# Fitting a nanobody to the helices of a DUF3194 protein

A lone tyrosine was the only aromatic residue in this binding site, a helical surface otherwise made largely of glutamates, leucines and basic side chains. The site belonged to a DUF3194 domain-containing protein from a Candidatus Bathyarchaeota archaeon, and the binder was a 114-residue nanobody.

Target sequence: MEKSLPELTPERLEEICLLAEEAARNYVLSRFPAKRVENLNVIVETSVEEQLNITVEVELTLSPLMREADAKKVADEAVKHAFAEVEKYLRELK

Starting nanobody: DVQLQESGGGLVQAGGSLRLSCAASGSDFSSSITGWWRQAPGKEREFVARIFPSGHIRLADSVKGRFTISIDSAENTLALQMNRLKPEDTAVYYCFALAGGDYWGQGTQVTVSS

Co-folded model of the target and the binder:
């Protein structure tokens, strides 16, 4: 069965970007108190050609007492969480 | 700058209702992603509800059918109507706005007794 993407207006693309940013950032803050987060940068880019293309990058630095592997793991999880939230949003538009 | 102030929390019996309200200054709720998050003692902060500038609404699965989110554009307030409350809904509820940055209210306590 073939399904098309929902109609993606500029308004909806902006909402996708905002949602992805919110989801990633709040995922990190749900895992760590803000005082343990020294740097958190979320970069979201979208484009629509034949299909919707989304990139989400999370740069996370935790306090020195935290392991660097924990920051990398949580950043990767935040990206996956952001994609999951965007997929839910898109399903609800159908 | 953006400031958010929650109100409406309190103690309520299971099965009861509460309406939370959040007033904003420095930003227009209707032009940003806004919503509610909550945090129970010893647990991670979790998503409850959000509303998009388009008017699209998303609720966490655990509150669907019980909670409703809305914006009063004229009063610039965000509301969360909570019905059929359960002890599991006990938490501090935070108003949230993504408006050029992350803005959180101070939180309002909701306690649901059995």
């Amino acid at each position: 069965m073939e399904k098309s993407l929902p109609e993606l207006t500029p308004e909806r693309l902006e909402e996708i970007c905002l949602l992805a940013e919110e989801a990633a950032r709040n995922y990190v803050l749900s895992r760590f108190p803000a005082k343990r987060v020294e740097n958190l940068n979320v970069i979201v880019e979208t484009s629509v050609e034949e299909q919707l293309n989304i990139t989400v990058e999370v740069e996370l630095t935790l306090s020195p007492l935290m392991r660097e592997a924990d920051a990398k793991k949580v950043a990767d999880e935040a990206v996956k969480h952001a994609f999951a939230e965007v997929e839910k949003y898109l399903r609800e538009l159908k | 700058d953006v400031q958010l102030q929650e109100s409406g929390g309190g103690l309520v019996q299971a099965g009861g209702s509460l309406r939370l309200s959040c007033a904003a200054s420095g930003s227009d709720f209707s032009s940003s992603i806004t919503g509610w998050w909550r945090q129970a003692p010893g647990k991670e902060r979790e998503f409850v509800a959000r509303i998009f500038p388009s008017g699209h609404i998303r609720l966490a699965d655990s509150v669907k059918g019980r909670f409703t989110i809305s914006i009063d554009s004229a009063e610039n307030t965000l509301a969360l109507q909570m019905n059929r409350l359960k002890p599991e809904d006990t938490a501090v509820y935070y108003c949230f706005a993504l408006a050029g940055g992350d803005y959180w209210g101070q939180g309002t306590q909701v306690t649901v007794s059995s």

All structures and effects on binding described here were computed, and none was tested by experiment. Residues are numbered sequentially along each chain, without an antibody numbering scheme.

In the starting model, the nanobody's CDR2 loop lay against target E15, L19 and Y89. CDR1 reached target L18 and L19, CDR3 met L18, E22 and R25, and the framework touched N26, S30 and R31. Each trial altered the current lead, meaning the best design so far, and was compared with it.

## Trial 1

Changing F to Y at position 52 and R to V at position 58, both in CDR2, was predicted to impair binding severely. Binder F52 had rested on target E15, L19 and Y89, while binder R58 formed salt bridges with target E85 and E92. Tyrosine added a hydroxyl and valine removed a charge. The variant could not be placed reliably on the target, and neither change could be singled out as the cause.

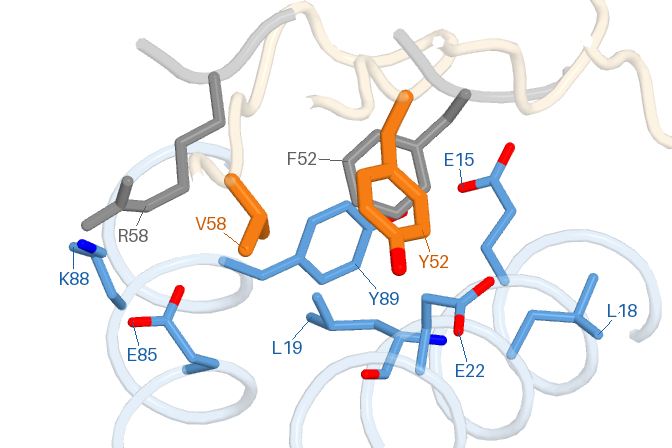
F to Y at position 52 and R to V at position 58 are shown near target E15, L19, E85 and Y89, with old side chains gray, new ones orange and target residues blue. Here and below, any dashes link polar atoms that lie close in one sampled model; the text counts only contacts that most of the models share.

## Trial 2

F to W at position 52, combined with F to L at position 96 in CDR3, was also predicted to impair binding greatly. The first change enlarged the ring beside target Y89, and the second removed the ring lying against target E22. No dependable model of the complex emerged, and the starting design remained the current lead.

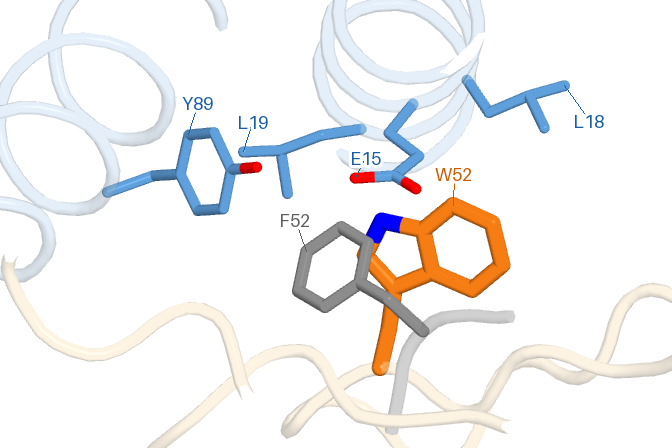
F to W at position 52 is shown with target E15, L18, L19 and Y89.

## Trial 3

On its own, F to L at position 52 was predicted to impair binding. Binder L52 still met target E15 and Y89 but no longer reached L19. Leucine is hydrophobic too, so the loss suggested that the breadth of the phenyl ring mattered here. The change was dropped.

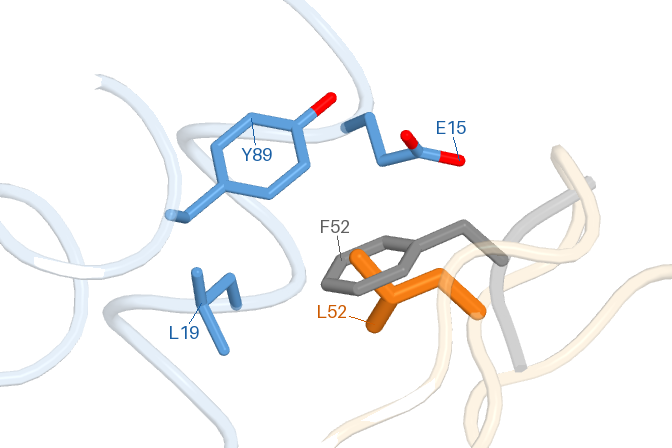
F to L at position 52 appears beside target E15, L19 and Y89.

## Trial 4

Changing D to L at position 102 in CDR3 was predicted to improve binding. The aspartate had lain against target R25 without a salt bridge, and leucine kept that contact while adding target N26. Framework R45 and W104 gained contact with target L29, and binder P53 with target L18, although binder W104 left N26 and binder R58 lost its bridge to E85.

An arginine has a hydrocarbon stem as well as a charged tip, and this part of the helix seemed to reward nonpolar packing over an opposite charge. The variant became the current lead.

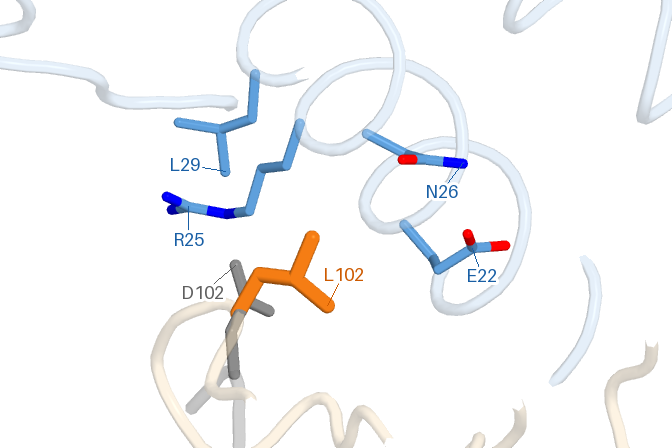
Target E22, R25, N26 and L29 accompany D to L at position 102.

## Trial 5

I to H at position 33 in CDR1 was predicted to impair binding sharply. Binder I33 had nestled against target L18, L19 and E22, whereas the histidine variant had no convincing bound arrangement. A flat, polar ring was probably a poor partner for the leucines, and isoleucine stayed.

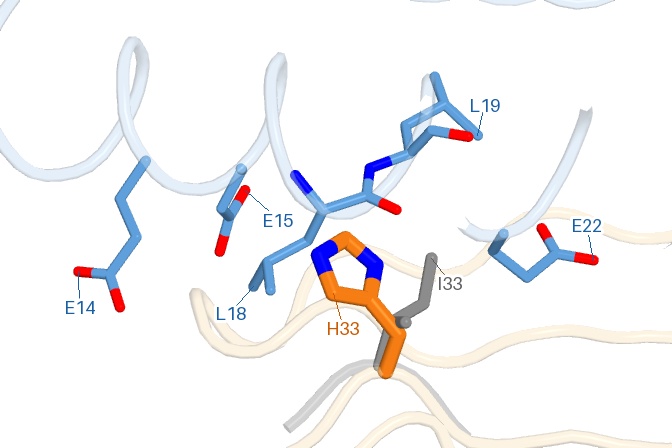
I to H at position 33 is overlaid on the earlier design's pose, near target L18, L19 and E22.

## Trial 6

The pairing of F to V at position 52 with S to A at position 54 was predicted to impair binding heavily. Binder S54 had touched target E11 and hydrogen-bonded to E15 through both its side chain and its backbone. Alanine lacked the hydroxyl, and valine offered much less surface than phenylalanine. Either could explain why the model no longer placed the nanobody reliably, and both were discarded.

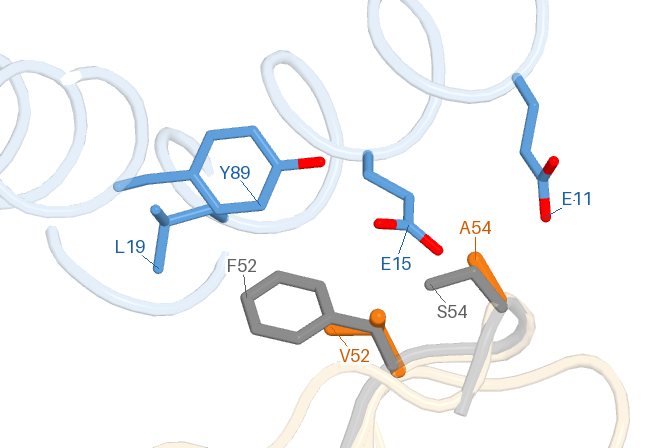
F to V at position 52 and S to A at position 54 are overlaid on the earlier pose, with target E11, E15, L19 and Y89.

## Trial 7

Together, F to W at position 52 and H to R at position 56 were predicted to impair binding severely. Both original CDR2 rings had leaned on target Y89, and the variant's position on the target was uncertain. Because the tryptophan had also been present in trial 2, this setback said little about arginine at position 56. The current lead was unchanged.

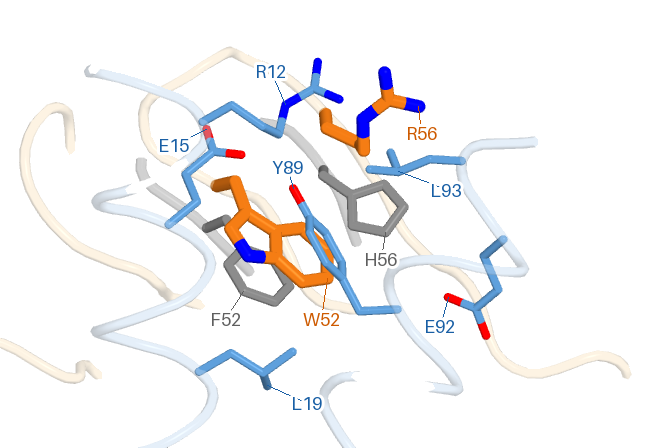
H to R at position 56 and F to W at position 52 are drawn with target R12, E15, Y89 and E92.

## Trial 8

F to L at position 52, now in a design carrying leucine at position 102, was again predicted to impair binding. The contact with target L19 disappeared as before, and neighboring binder P53 lost target L18. Binder R58 recovered its salt bridge to target E85, but that evidently did not compensate. Phenylalanine was retained.

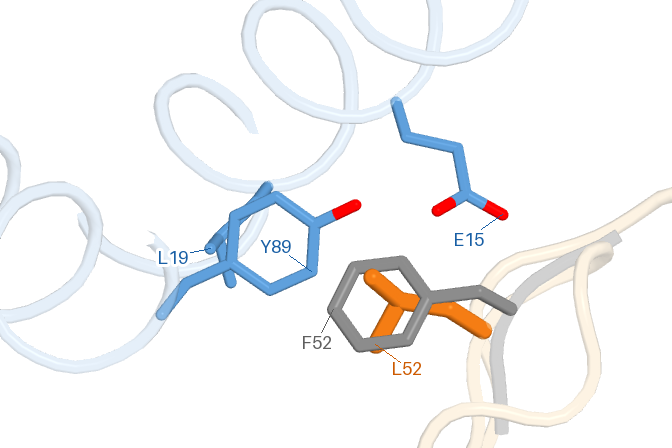
Target E15, L19 and Y89 surround F to L at position 52.

## Trial 9

Changing F to L at position 29 in CDR1 and F to W at position 96 in CDR3 was predicted to improve binding. Binder residue 29 had no lasting contact with the target in either form, while binder W96 lay against target E22 as phenylalanine had. The broader indole may have covered that glutamate's stem better, but the unchanged contacts did not reveal which change helped. Both entered the current lead.

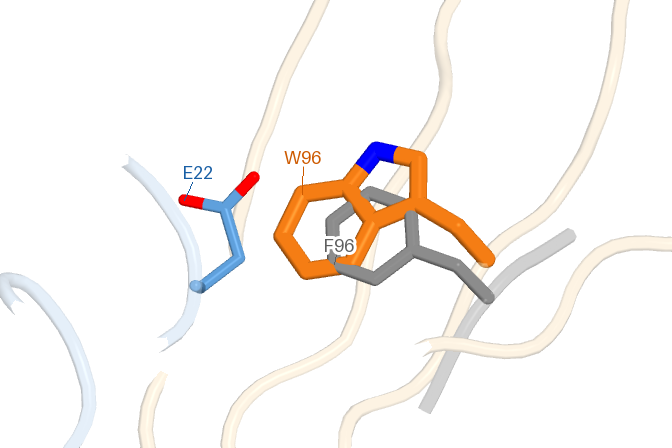
F to W at position 96 is shown next to target E22.

## Trial 10

H to W at position 56 was predicted to impair binding. Binder H56 had touched target Y89 and hydrogen-bonded to target E92. Tryptophan touched both but lost the hydrogen bond, suggesting that a well-placed polar atom was worth more here than extra ring surface. Histidine was kept.

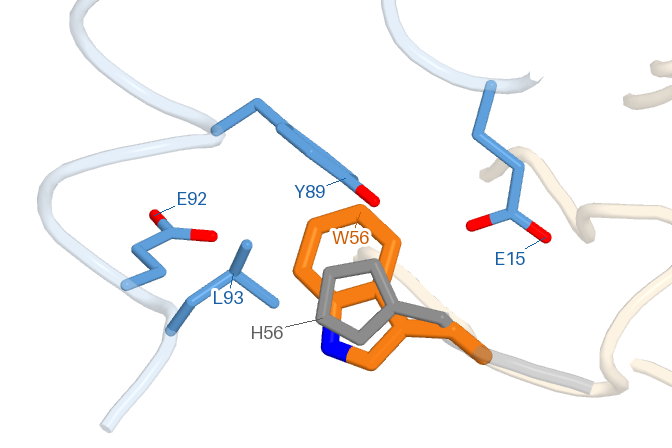
H to W at position 56 appears with target E15, Y89, E92 and L93.

## Trial 11

Reversing a charge, R to D at position 58, was predicted to impair binding greatly. Arginine had formed a salt bridge with target E92, despite lying close to the positive target K88. Aspartate instead put a negative charge near E92, and repulsion was the likely problem. Binder H56 also lost its hydrogen bond to E92, and binder I33 lost target L19 and E22. The change was rejected.

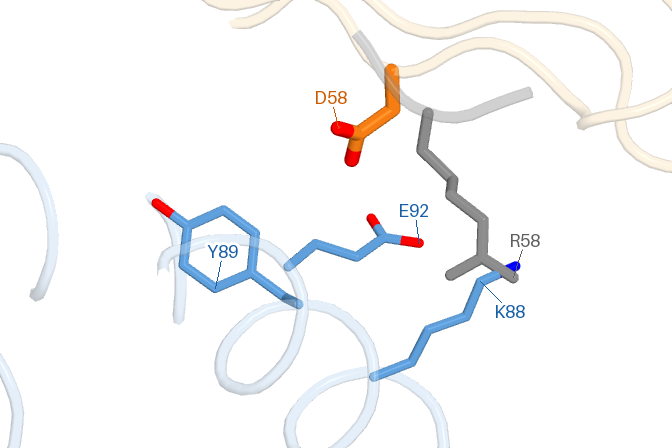
R to D at position 58 is drawn beside target K88, Y89 and E92.

## Trial 12

F to R at position 52, made with L to F at position 102, was predicted to impair binding drastically. One change brought a charge next to target L19. The other put a rigid ring where binder L102 had by now settled against target R25, N26 and L29. With no trustworthy complex to inspect, their effects could not be separated, and neither was kept.

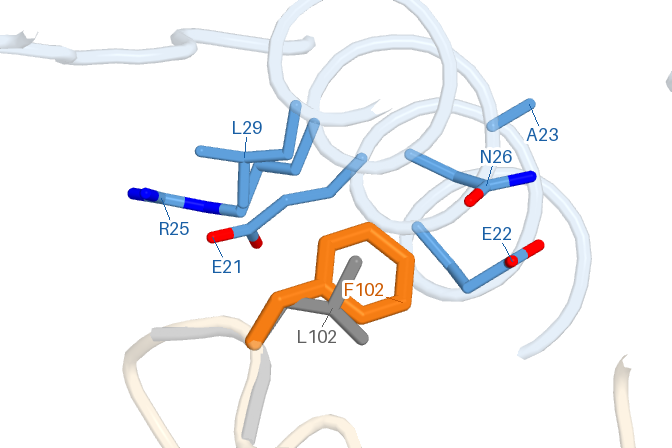
L to F at position 102 is overlaid on the earlier pose, beside target E22, R25, N26 and L29.

## Trial 13

Changing L to K at position 98 in CDR3 was predicted to impair binding severely. Binder L98 had sat against target L18 and E21. Although nearby glutamates might seem inviting to lysine, the variant found no well-defined place on the target. The position probably needed nonpolar packing more than a complementary charge, and leucine remained.

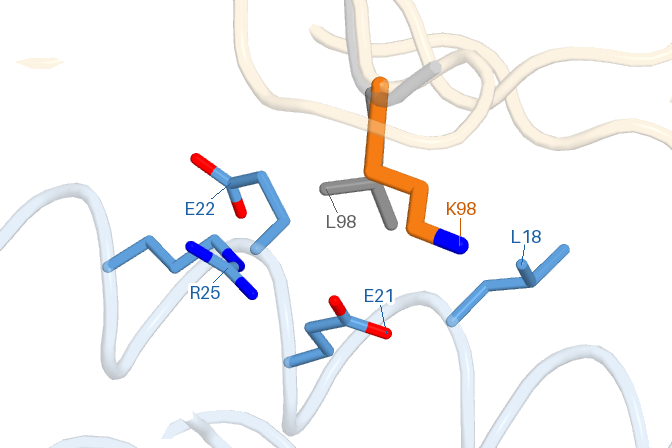
L to K at position 98 is overlaid on the earlier pose, with target L18, E21, E22 and R25.

## Trial 14

Tried alone, F to W at position 52 was predicted to impair binding greatly. The modeled complex again became unreliable, so tryptophan by itself could have accounted for trials 2 and 7. Since leucine had also fallen short, the space among target E15, L19 and Y89 appeared closely matched to a phenyl ring. The current lead stood.

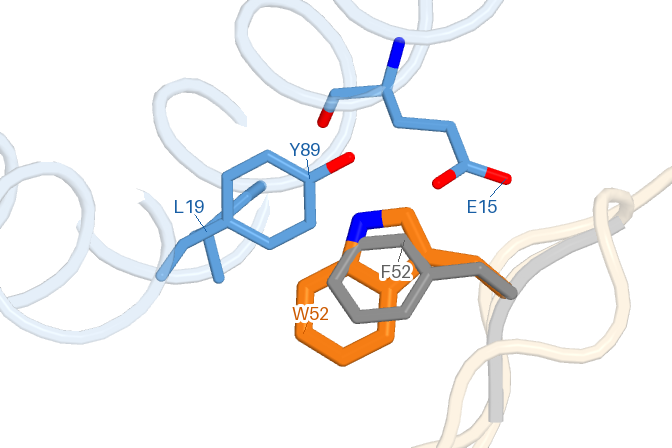
F to W at position 52 is overlaid on the earlier pose, near target E15, L19 and Y89.

## Trial 15

I to L at position 33 was predicted to improve binding. Leucine kept target L18 and E22 but gave up L19. Binder H56 gained packing and a hydrogen bond with target E15, and binder L98 reached target E22. Meanwhile, binder R50 lost its salt bridges to target E22 and E85, and binder S54 its backbone hydrogen bond to E15.

Unlike histidine, leucine preserved the aliphatic character of the position, and its different branching may have let the loops settle more favorably. This design became the current lead.

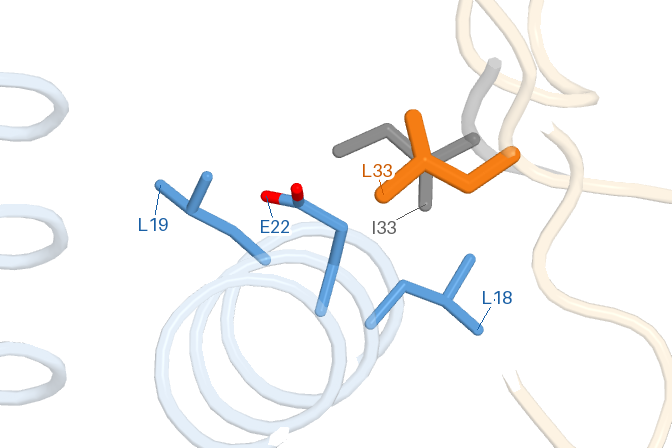
I to L at position 33 is shown against target L18, L19 and E22.

## Trial 16

With I to T at position 57 in CDR2, binding was predicted to stay about the same. Neither side chain engaged the target consistently, which plausibly explained the tolerance. Binder H56 gained a hydrogen bond to target E11, while binder F52 lost target L19. The change was not carried forward.

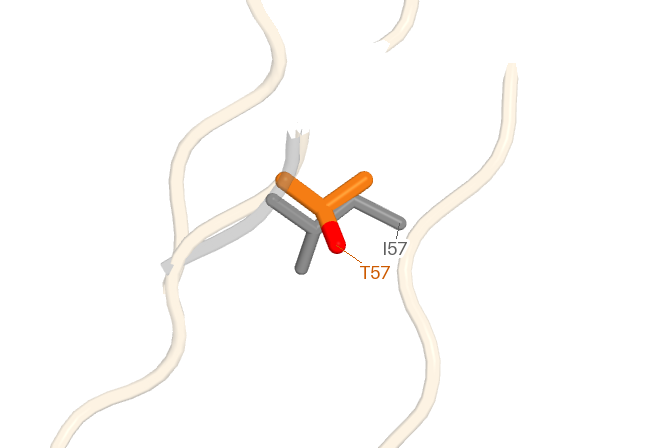
I to T at position 57 is shown with no target residue close enough to draw.

## Trial 17

Changing R to H at position 50 in CDR2 was predicted to improve binding. The arginine, already without its salt bridges, had pressed on target L19, which histidine only grazed. Binder F52 gained target L18, and binder R58 gained target Y89. Removing a long, unpaired charged group from beside a leucine may have allowed these neighbors to fit more closely. The variant took over as the current lead.

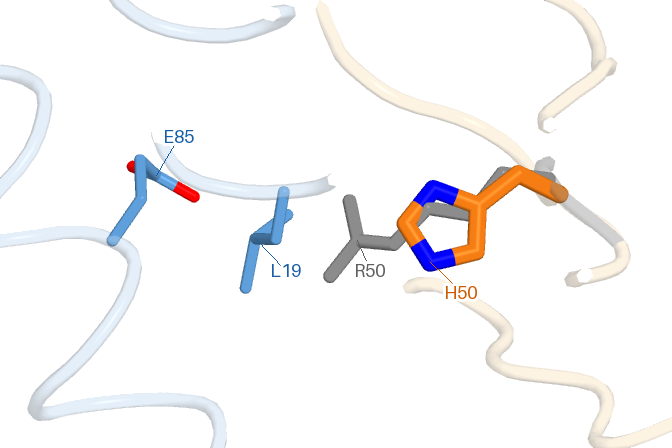
R to H at position 50 appears with target L19 and E85.

## Trial 18

R to H at position 58 was predicted to impair binding. Histidine kept the contact with target Y89 but lost the salt bridge to E92. Binder F52 also lost target L18 and L19, and binder H56 lost Y89. As with aspartate, the result suggested that this position needed a long, positive side chain, so arginine stayed.

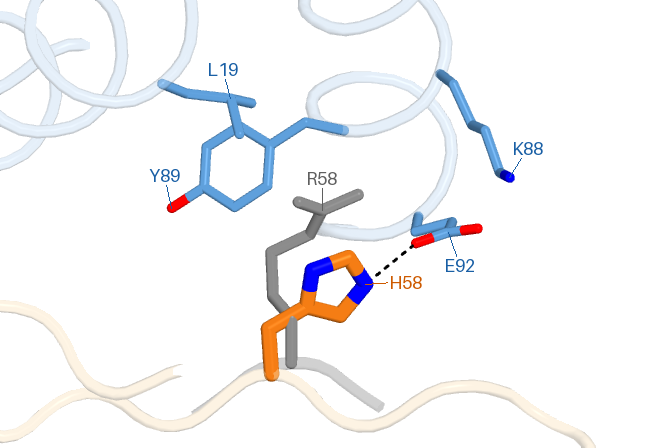
R to H at position 58 is drawn with target L19, K88, Y89 and E92.

## Trial 19

F to P at position 52, together with G to D at position 101 in CDR3, was predicted to impair binding severely. Proline removed the ring spanning target E15, L18, L19 and Y89 and constrained the backbone. Aspartate added a charge where glycine had only brushed target R25. The complex could not be modeled with confidence, the separate effects remained unknown, and both changes were set aside.

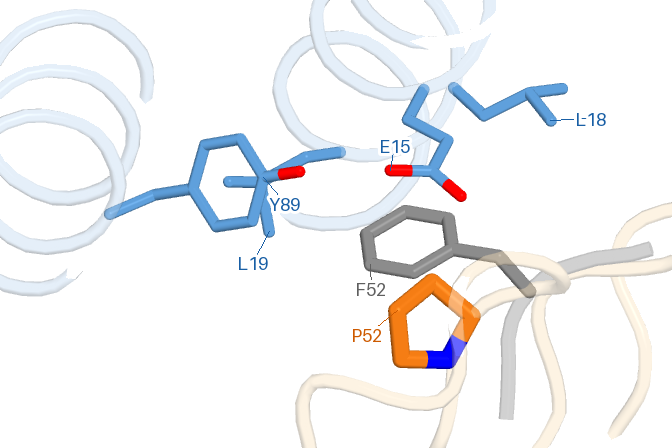
F to P at position 52 is shown with target E15, L18, L19 and Y89.

## The resulting design

The best design came from trial 17. It carried F to L at position 29, I to L at position 33, R to H at position 50, F to W at position 96 and D to L at position 102. Its interface was modeled with confidence, and it was predicted to bind far better than the starting nanobody.

Final nanobody: DVQLQESGGGLVQAGGSLRLSCAASGSDLSSSLTGWWRQAPGKEREFVAHIFPSGHIRLADSVKGRFTISIDSAENTLALQMNRLKPEDTAVYYCWALAGGLYWGQGTQVTVSS

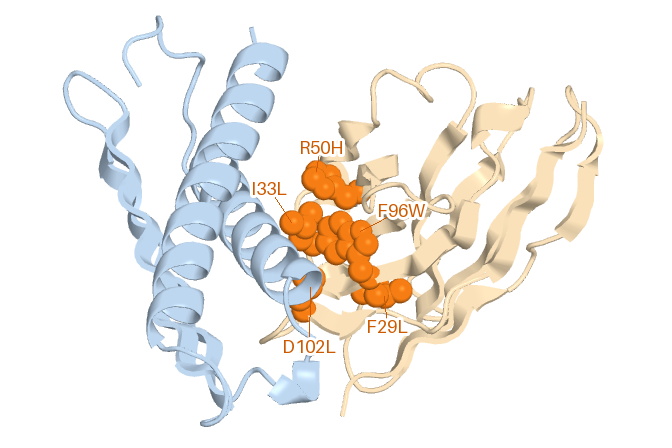
The whole final complex is shown with the target pale blue, the binder pale orange and the side chains that differ from the start as orange spheres.

## What the target asks of a binder

The predictions favored a nonpolar center. Binder F52 spanned target E15, L18, L19 and Y89, and no variant replacing it did as well. Leucines at binder positions 33, 98 and 102 followed the helix from target L18 to L29. Binder W96 covered target E22, although its benefit was never isolated.

Around that center, the models favored specific polar partners: arginine at binder position 58 for target E92, and histidine at position 56, finally hydrogen-bonded to target R12 and E15. At binder position 50, histidine was preferred to an unpaired arginine. Binder S54 and framework W37 and R45 supplied hydrogen bonds to target E15, E22 and N26, respectively, but were never varied alone.

The predictions argued against resizing the binder's ring at position 52, and against histidine at 33, tryptophan at 56, aspartate or histidine at 58, and lysine at 98. On this highly charged surface, they favored charge where it formed a well-placed salt bridge and close-fitting hydrophobic side chains along the exposed leucines.